Designing a minibinder against the acetolactate synthase small subunit

An exposed strand edge offers backbone groups that need hydrogen-bond partners, while the helix beside it offers nonpolar side chains to be covered. This site on the acetolactate synthase small subunit from Zymomonas mobilis combined the two, with charged residues scattered around them. All structures and binding outcomes here were computed predictions, not laboratory measurements.

Target sequence: MDSGEVIDAHTLSVTVDNVAGILARISGMFLPEAIISKSLTVADVTKDNAISRLSIVTSGLPHVIDQMVHQLDRLPPVHRVVDLTAIGPHVERELALIKVVGVGDNRIEALRLAEVYHARVVDATIASFIFEVTGTTEKVEKFLELMGELGLVEVARTGIAAMARGRDAF

Starting binder, 79 residues: GEIEVKVIPLDEDGDTVLVIIYVPADDEKSLEIVLKIIKKLEKLKKEVSFTLHIERTPDRFVFHILSKDPDLAAKLGLQ

In the starting model, the binder's third strand paired with the target strand from Lys38 to Val42, and its first helix lay against the target helix bearing Leu23 and Leu31. Its other strands reached toward target residues Glu154 to Ala156. This design served as the first running best.

In round 1, with L10E and E55R present, predicted binding appeared diminished. Binder loop position 10 had no stable contact before or after. On the third strand, Glu55 had only grazed the target, whereas Arg55 rested on target Ser39 and came close to target Arg157, suggesting charge repulsion as a possible cost.

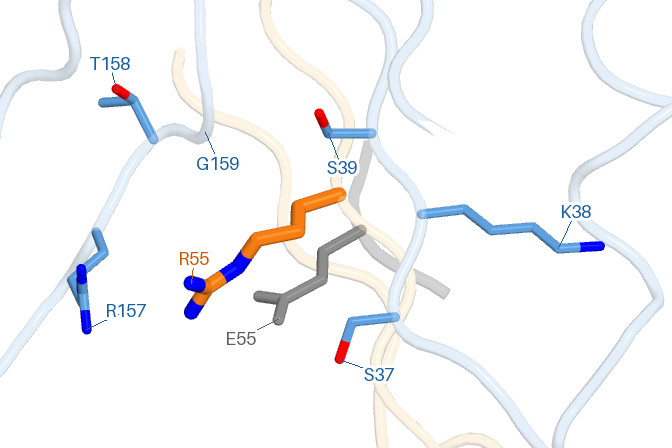
E55R near target Ser39 and Arg157, with the old side chain gray, the new one orange and target residues blue. The close-ups each come from a single predicted structure, whose polar contacts are dashed; some don't hold up in repeat predictions, and the text doesn't count them.

In round 2, modelled binding after I54Q and R56I was greatly reduced. Binder Ile54 had packed against target Leu31, and binder Arg56 had hydrogen-bonded to that leucine's backbone. The variant could not be placed reliably, so its contacts were unknown.

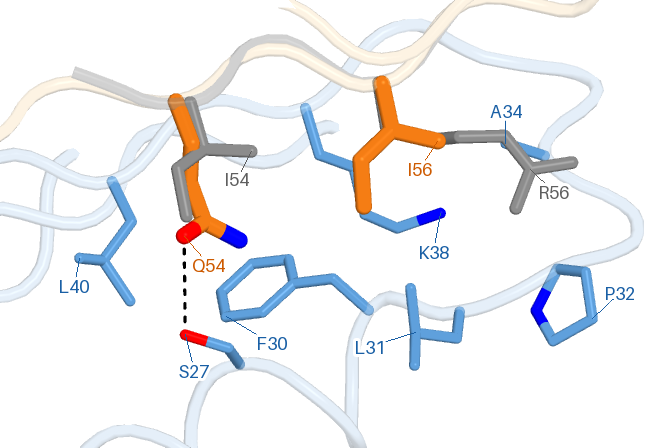
I54Q and R56I with target Leu31, Lys38 and Leu40.

The predicted consequence of K46P, F50W and E55Q in round 3 was strengthened binding. On the binder's third strand, Phe50 had lacked a stable contact, but the larger Trp50 reached target Leu23 and Val42. Binder Pro46 made no lasting contact and Gln55 only brushed the surface. Added nonpolar burial was a plausible cause, though F50W was not tested alone. All three substitutions were carried forward.

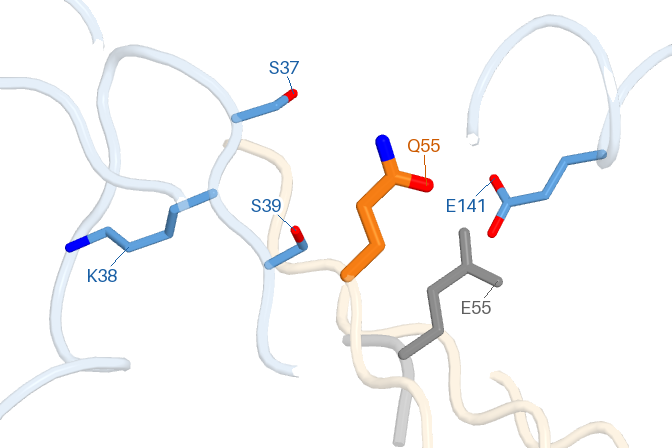
E55Q with target Ser37, Lys38, Ser39 and Glu141.

For this binder, I38V and E42D in round 4 were predicted to hinder binding. Both sat in the binder's first helix, where Val38 still touched target Leu23 and Ala24. Binder Glu42 had hydrogen-bonded to the backbone of target Gly21, Ile22 and Leu23, capping a helix start, where free amide groups suit a carboxylate. The shorter Asp42 reached only Gly21.

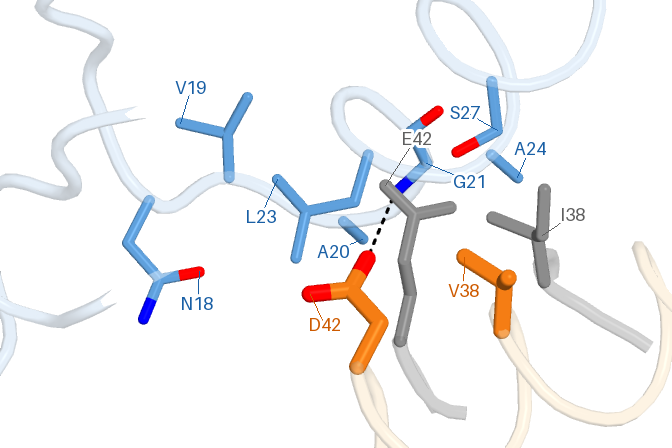
I38V and E42D with target Gly21, Leu23 and Ala24.

The D11E, E42Q and L52K variant of round 5 was computed to be a far worse binder than the running best. No trustworthy arrangement emerged. In the binder, Asp11 had made no regular contact, Glu42 had capped the target helix, and Leu52 had paired with and packed against target Val42. Disturbing the cap or placing a charge beside that valine might have been responsible.

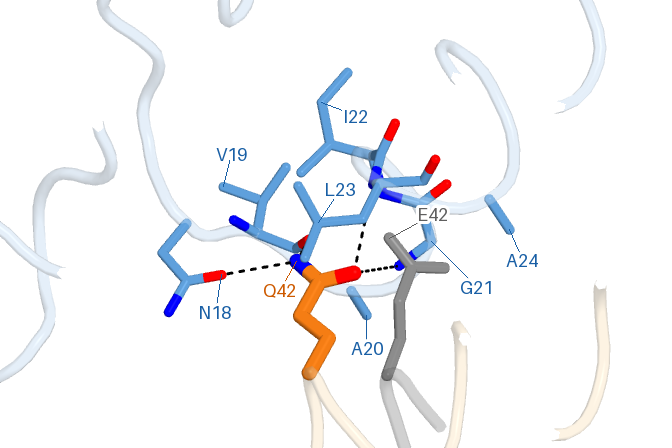
E42Q with target Gly21, Ile22 and Leu23.

With T51K, H53N and T57K present in round 6, modelled binding appeared diminished. Along the binder's third strand, Lys51 settled against target Ala43, and Asn53 hydrogen-bonded to target Ser39 and Thr41, where histidine had simply rested on Ser39. Binder Lys57 lost a faint contact, and binder Arg56 stopped packing against target Lys38. These mixed changes did not clearly explain the result.

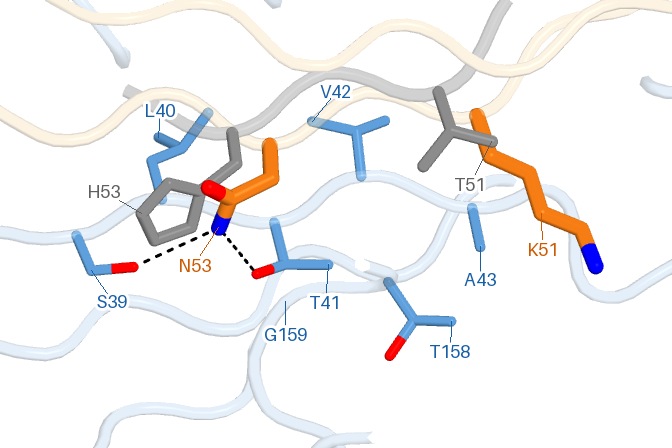
T51K and H53N with target Ser39, Thr41 and Ala43.

In round 7, predicted binding after L31K, R56K and H64Y was reduced. Binder helix residue 31 shifted from target Pro32 to target Leu31. Binder Lys56 kept the strand pairing but lost arginine's hydrogen bond to the target Leu31 backbone, while Tyr64, on the fourth strand, touched target Arg157 as histidine had. No single cause could be separated out.

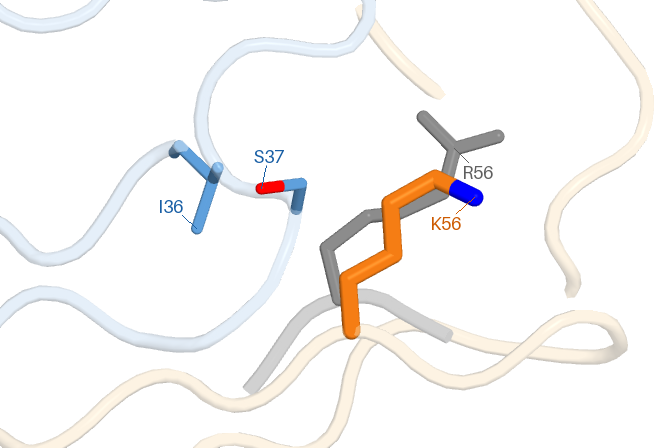
R56K with target Ile36 and Ser37, the old binder overlaid on the new pose.

The computed consequence of L10A and R56A in round 8 was roughly preserved binding. Binder Ala56 retained only its backbone pairing with target Lys38, while the previously unengaged position 10 formed backbone hydrogen bonds with target Val153 and Val155. Either the arginine side chain contributed little or the gains offset its loss. Neither substitution was kept.

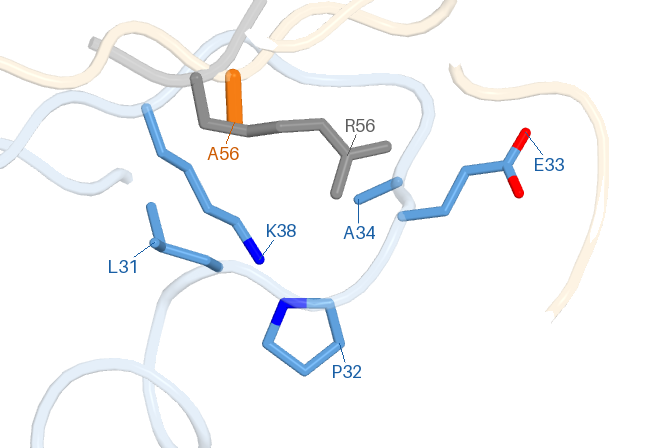
R56A with target Leu31, Glu33 and Lys38.

In round 9, A25K, L31R and R56F were predicted to help binding. Binder Phe56 gave up arginine's side-chain hydrogen bond and lay against target Leu31 and the stretch from Ser37 to Leu40, with strand pairing intact. Binder Arg31 and Leu35 also gained contact with target Leu31, although Ile54 lost it and loop residue Lys25 stayed unengaged. An aromatic ring may have suited this leucine-lined patch. All three substitutions entered the running best.

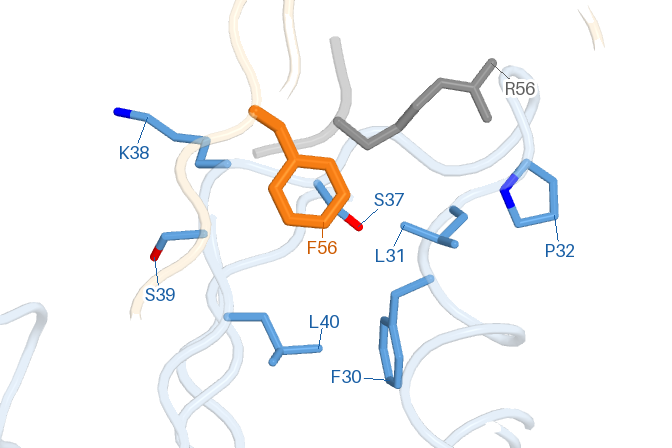
R56F with target Leu31 and Ser37 through Leu40.

The L18S and H64Y variant of round 10 was modelled as a far better binder than the running best. On the binder's second strand, Ser18 kept leucine's contact with target Ala156 and added a hydrogen bond to the target Val155 backbone. Binder Tyr64 lay on target Val155 and Arg157, where histidine had touched Ala156 and Arg157. Binder Ile8, Leu10 and Ile20 gained contacts along the same stretch, suggesting that the smaller serine let the sheet sit closer. Both substitutions were kept, their separate contributions unresolved.

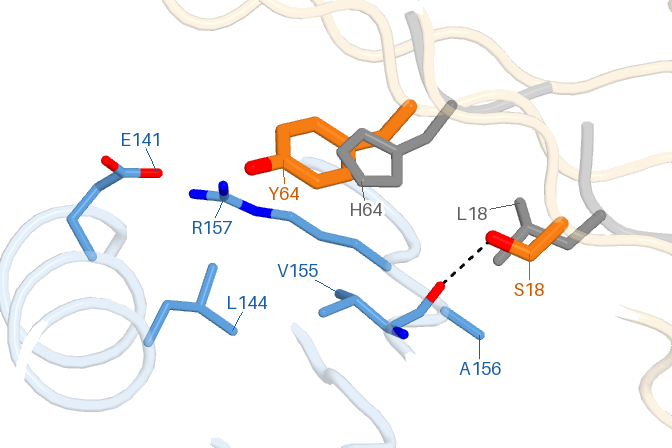
L18S and H64Y with target Val155, Ala156 and Arg157.

In the presence of P46H, T51D and I54Y in round 11, predicted binding appeared sharply diminished. Binder Tyr54 kept its strand pairing and added a hydrogen bond to target Ser27, but Asp51 loosened from target Ala43 and His46 found no stable partner. Binder Ile8 and Ile20 both left target Val155, so the bulky ring or the new charge may have displaced the sheet.

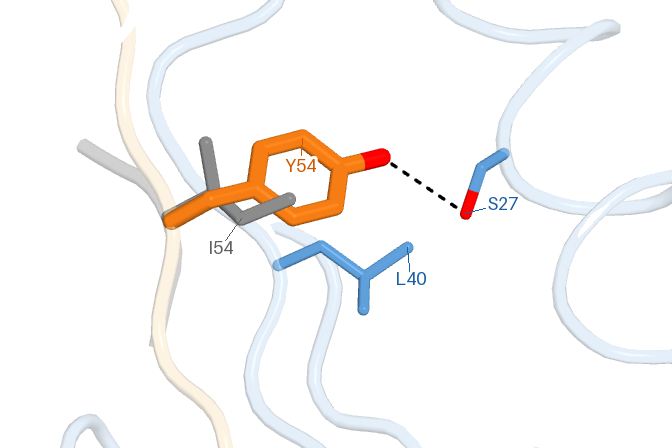
I54Y with target Ser27 and Leu40.

In round 12, computed binding after I38V, T51K and V62I was reduced. Binder Val38 kept isoleucine's partners, Lys51 only skimmed target Ala43 where threonine had packed, and position 62 stayed out of contact. Valine might have covered target Leu23 and Ala24 less fully, as in round 4, but it was never tested alone.

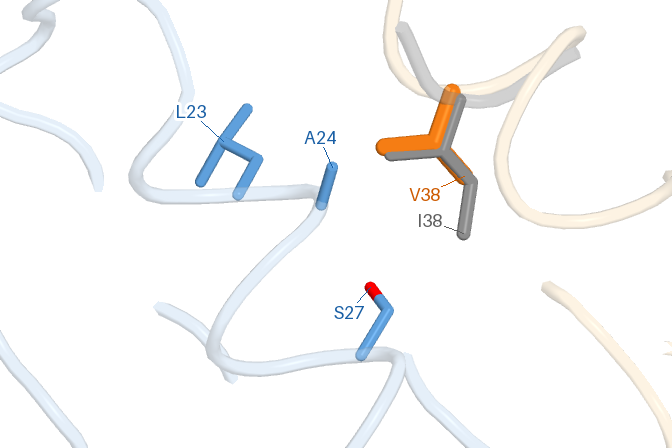
I38V with target Leu23, Ala24 and Ser27.

The expected consequence of R31M, K45S and I54F in round 13 was weakened binding. Binder Met31 kept arginine's partners, and Phe54 gained contact with target Leu31. In a binder loop, Lys45 had formed a salt bridge with target Asp44 and a hydrogen bond with target Ser52, whereas Ser45 bonded only to target Asn18. Losing the charge pair was one plausible cost.

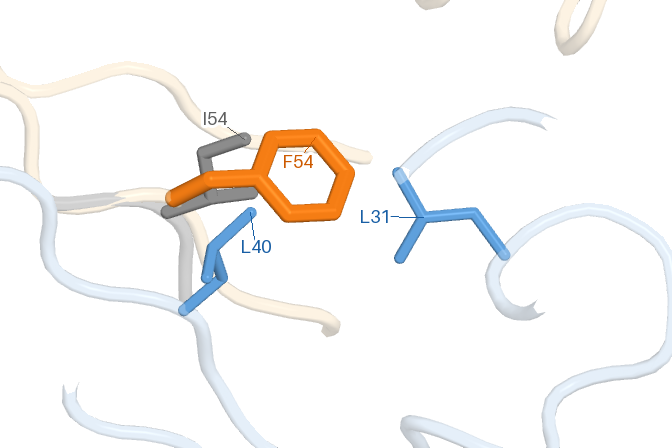
I54F with target Leu31 and Leu40.

For this binder, E42D, P46K and Y64H in round 14 were predicted to hinder binding severely. Binder Asp42 lost the hydrogen bond to target Ile22, and Lys46 hardly met the target. Binder His64 hydrogen-bonded to target Arg157 but lost contact with target Val155, as did binder Ile8. Both the helix cap and the sheet packing seemed to suffer.

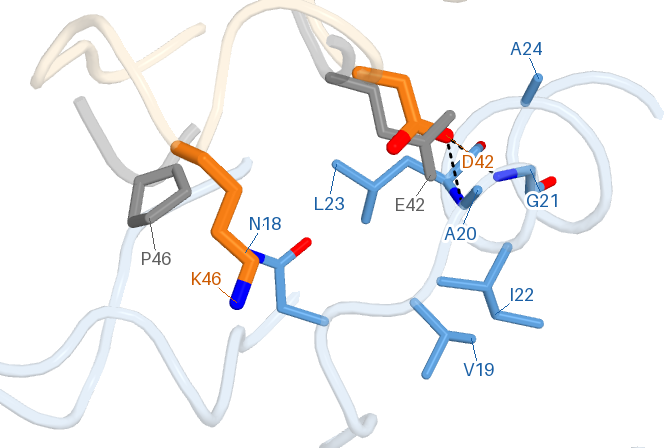
E42D and P46K with target Asn18, Gly21, Ile22 and Leu23.

The E42L and H53Y variant of round 15 was predicted to be a much worse binder than the running best, and its position on the target was uncertain. Leucine could not supply the capping hydrogen bonds of binder Glu42. Binder His53 had bonded to target Thr41 and nestled against target Arg157, Gly159 and Ile160, where tyrosine may have fitted poorly.

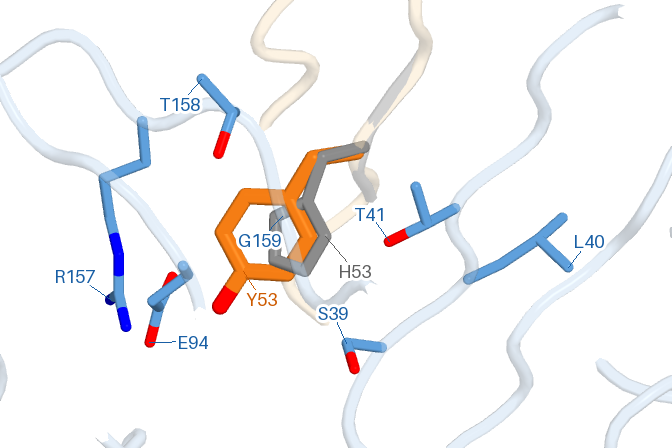
H53Y with target Thr41, Arg157 and Gly159.

With R31L and F56R present in round 16, modelled binding appeared greatly diminished. Binder residue 31 kept its partners, while Arg56 exchanged the ring's packing for hydrogen bonds to the target backbone and a salt bridge with target Glu33. Binder Val34 and Leu35 came away from target Leu31. The new polar contacts apparently did not repay the lost nonpolar cover.

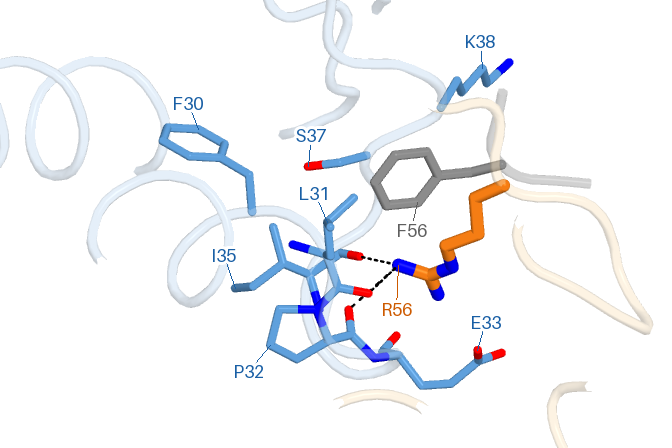
F56R with target Leu31, Pro32, Glu33 and Ile35.

In round 17, predicted binding after R31W, E42N and S49N was about unchanged. Binder Trp31 kept arginine's partners, and binder Asn49 turned a glancing contact into a hydrogen bond with the target's own Asn49. Binder Asn42 bonded to the backbone of target Gly21, Leu23 and Ala24, suggesting that a neutral cap could serve, at least in this company. The running best was retained.

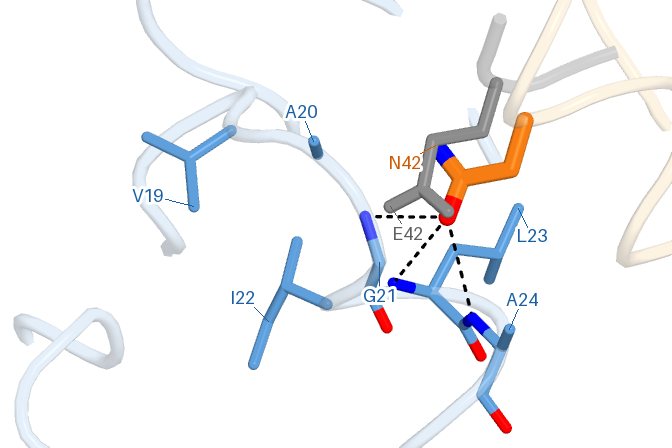
E42N with target Gly21, Leu23 and Ala24.

The predicted consequence of E42D, F56R and Y64H in round 18 was much weaker binding. Binder Asp42 bonded to the target backbone from Gly21 through Ala24, so missing cap bonds were not the explanation. Binder Arg56 replaced packing against target Leu31 with a hydrogen bond to its backbone, and binder His64 and Ile8 lost target Val155. Reduced nonpolar contact was the likelier cause.

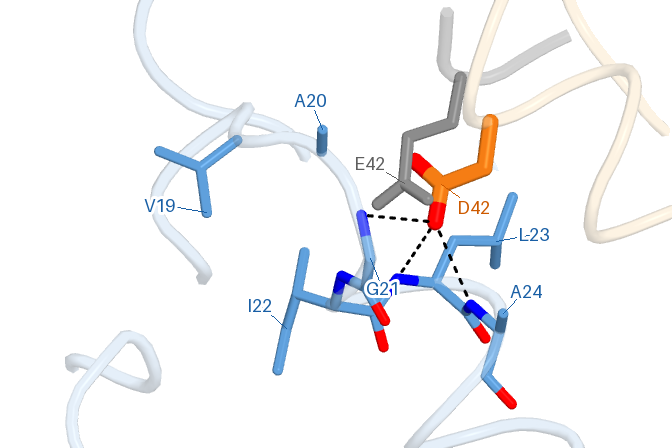
E42D with target Gly21 through Ala24.

The best design overall came from round 10 and was predicted to bind far better than the start. It carried L18S, A25K, L31R, K46P, F50W, E55Q, R56F and H64Y.

Final binder: GEIEVKVIPLDEDGDTVSVIIYVPKDDEKSREIVLKIIKKLEKLKPEVSWTLHIQFTPDRFVFYILSKDPDLAAKLGLQ

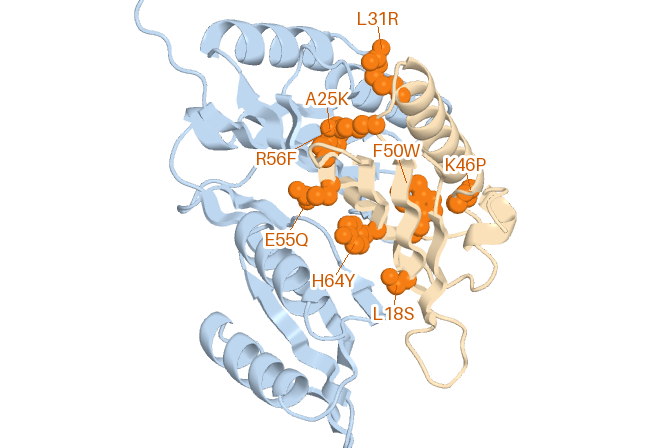
The whole final complex, with the target pale blue, the binder pale orange and side chains that differ from the start as orange spheres.

The predictions favored a binder that paired its backbone at positions 52, 54 and 56 with the target's strand edge and covered the nonpolar patches nearby. The preferred combinations placed binder Trp50 on target Leu23 and Val42, Phe56 on target Leu31, and Tyr64 with a small, hydrogen-bonding Ser18 at target Val155. They retained a polar helix cap at binder position 42, glutamate or possibly asparagine, along with Lys45 opposite target Asp44, His53 beside target Thr41, and aliphatic side chains at 38, 52 and 54. Binder position 31 kept similar contacts with varied side chains.

The predictions disfavored variants with aspartate, glutamine or leucine at binder position 42, valine at 38, charges at 51 or 52, aromatic or polar residues at 54, arginine at 55, or a return to arginine at 56. Because substitutions always came in groups, each preference remained an inference, but extra hydrogen bonds were generally a poor trade for nonpolar packing around target Leu31 and Val155.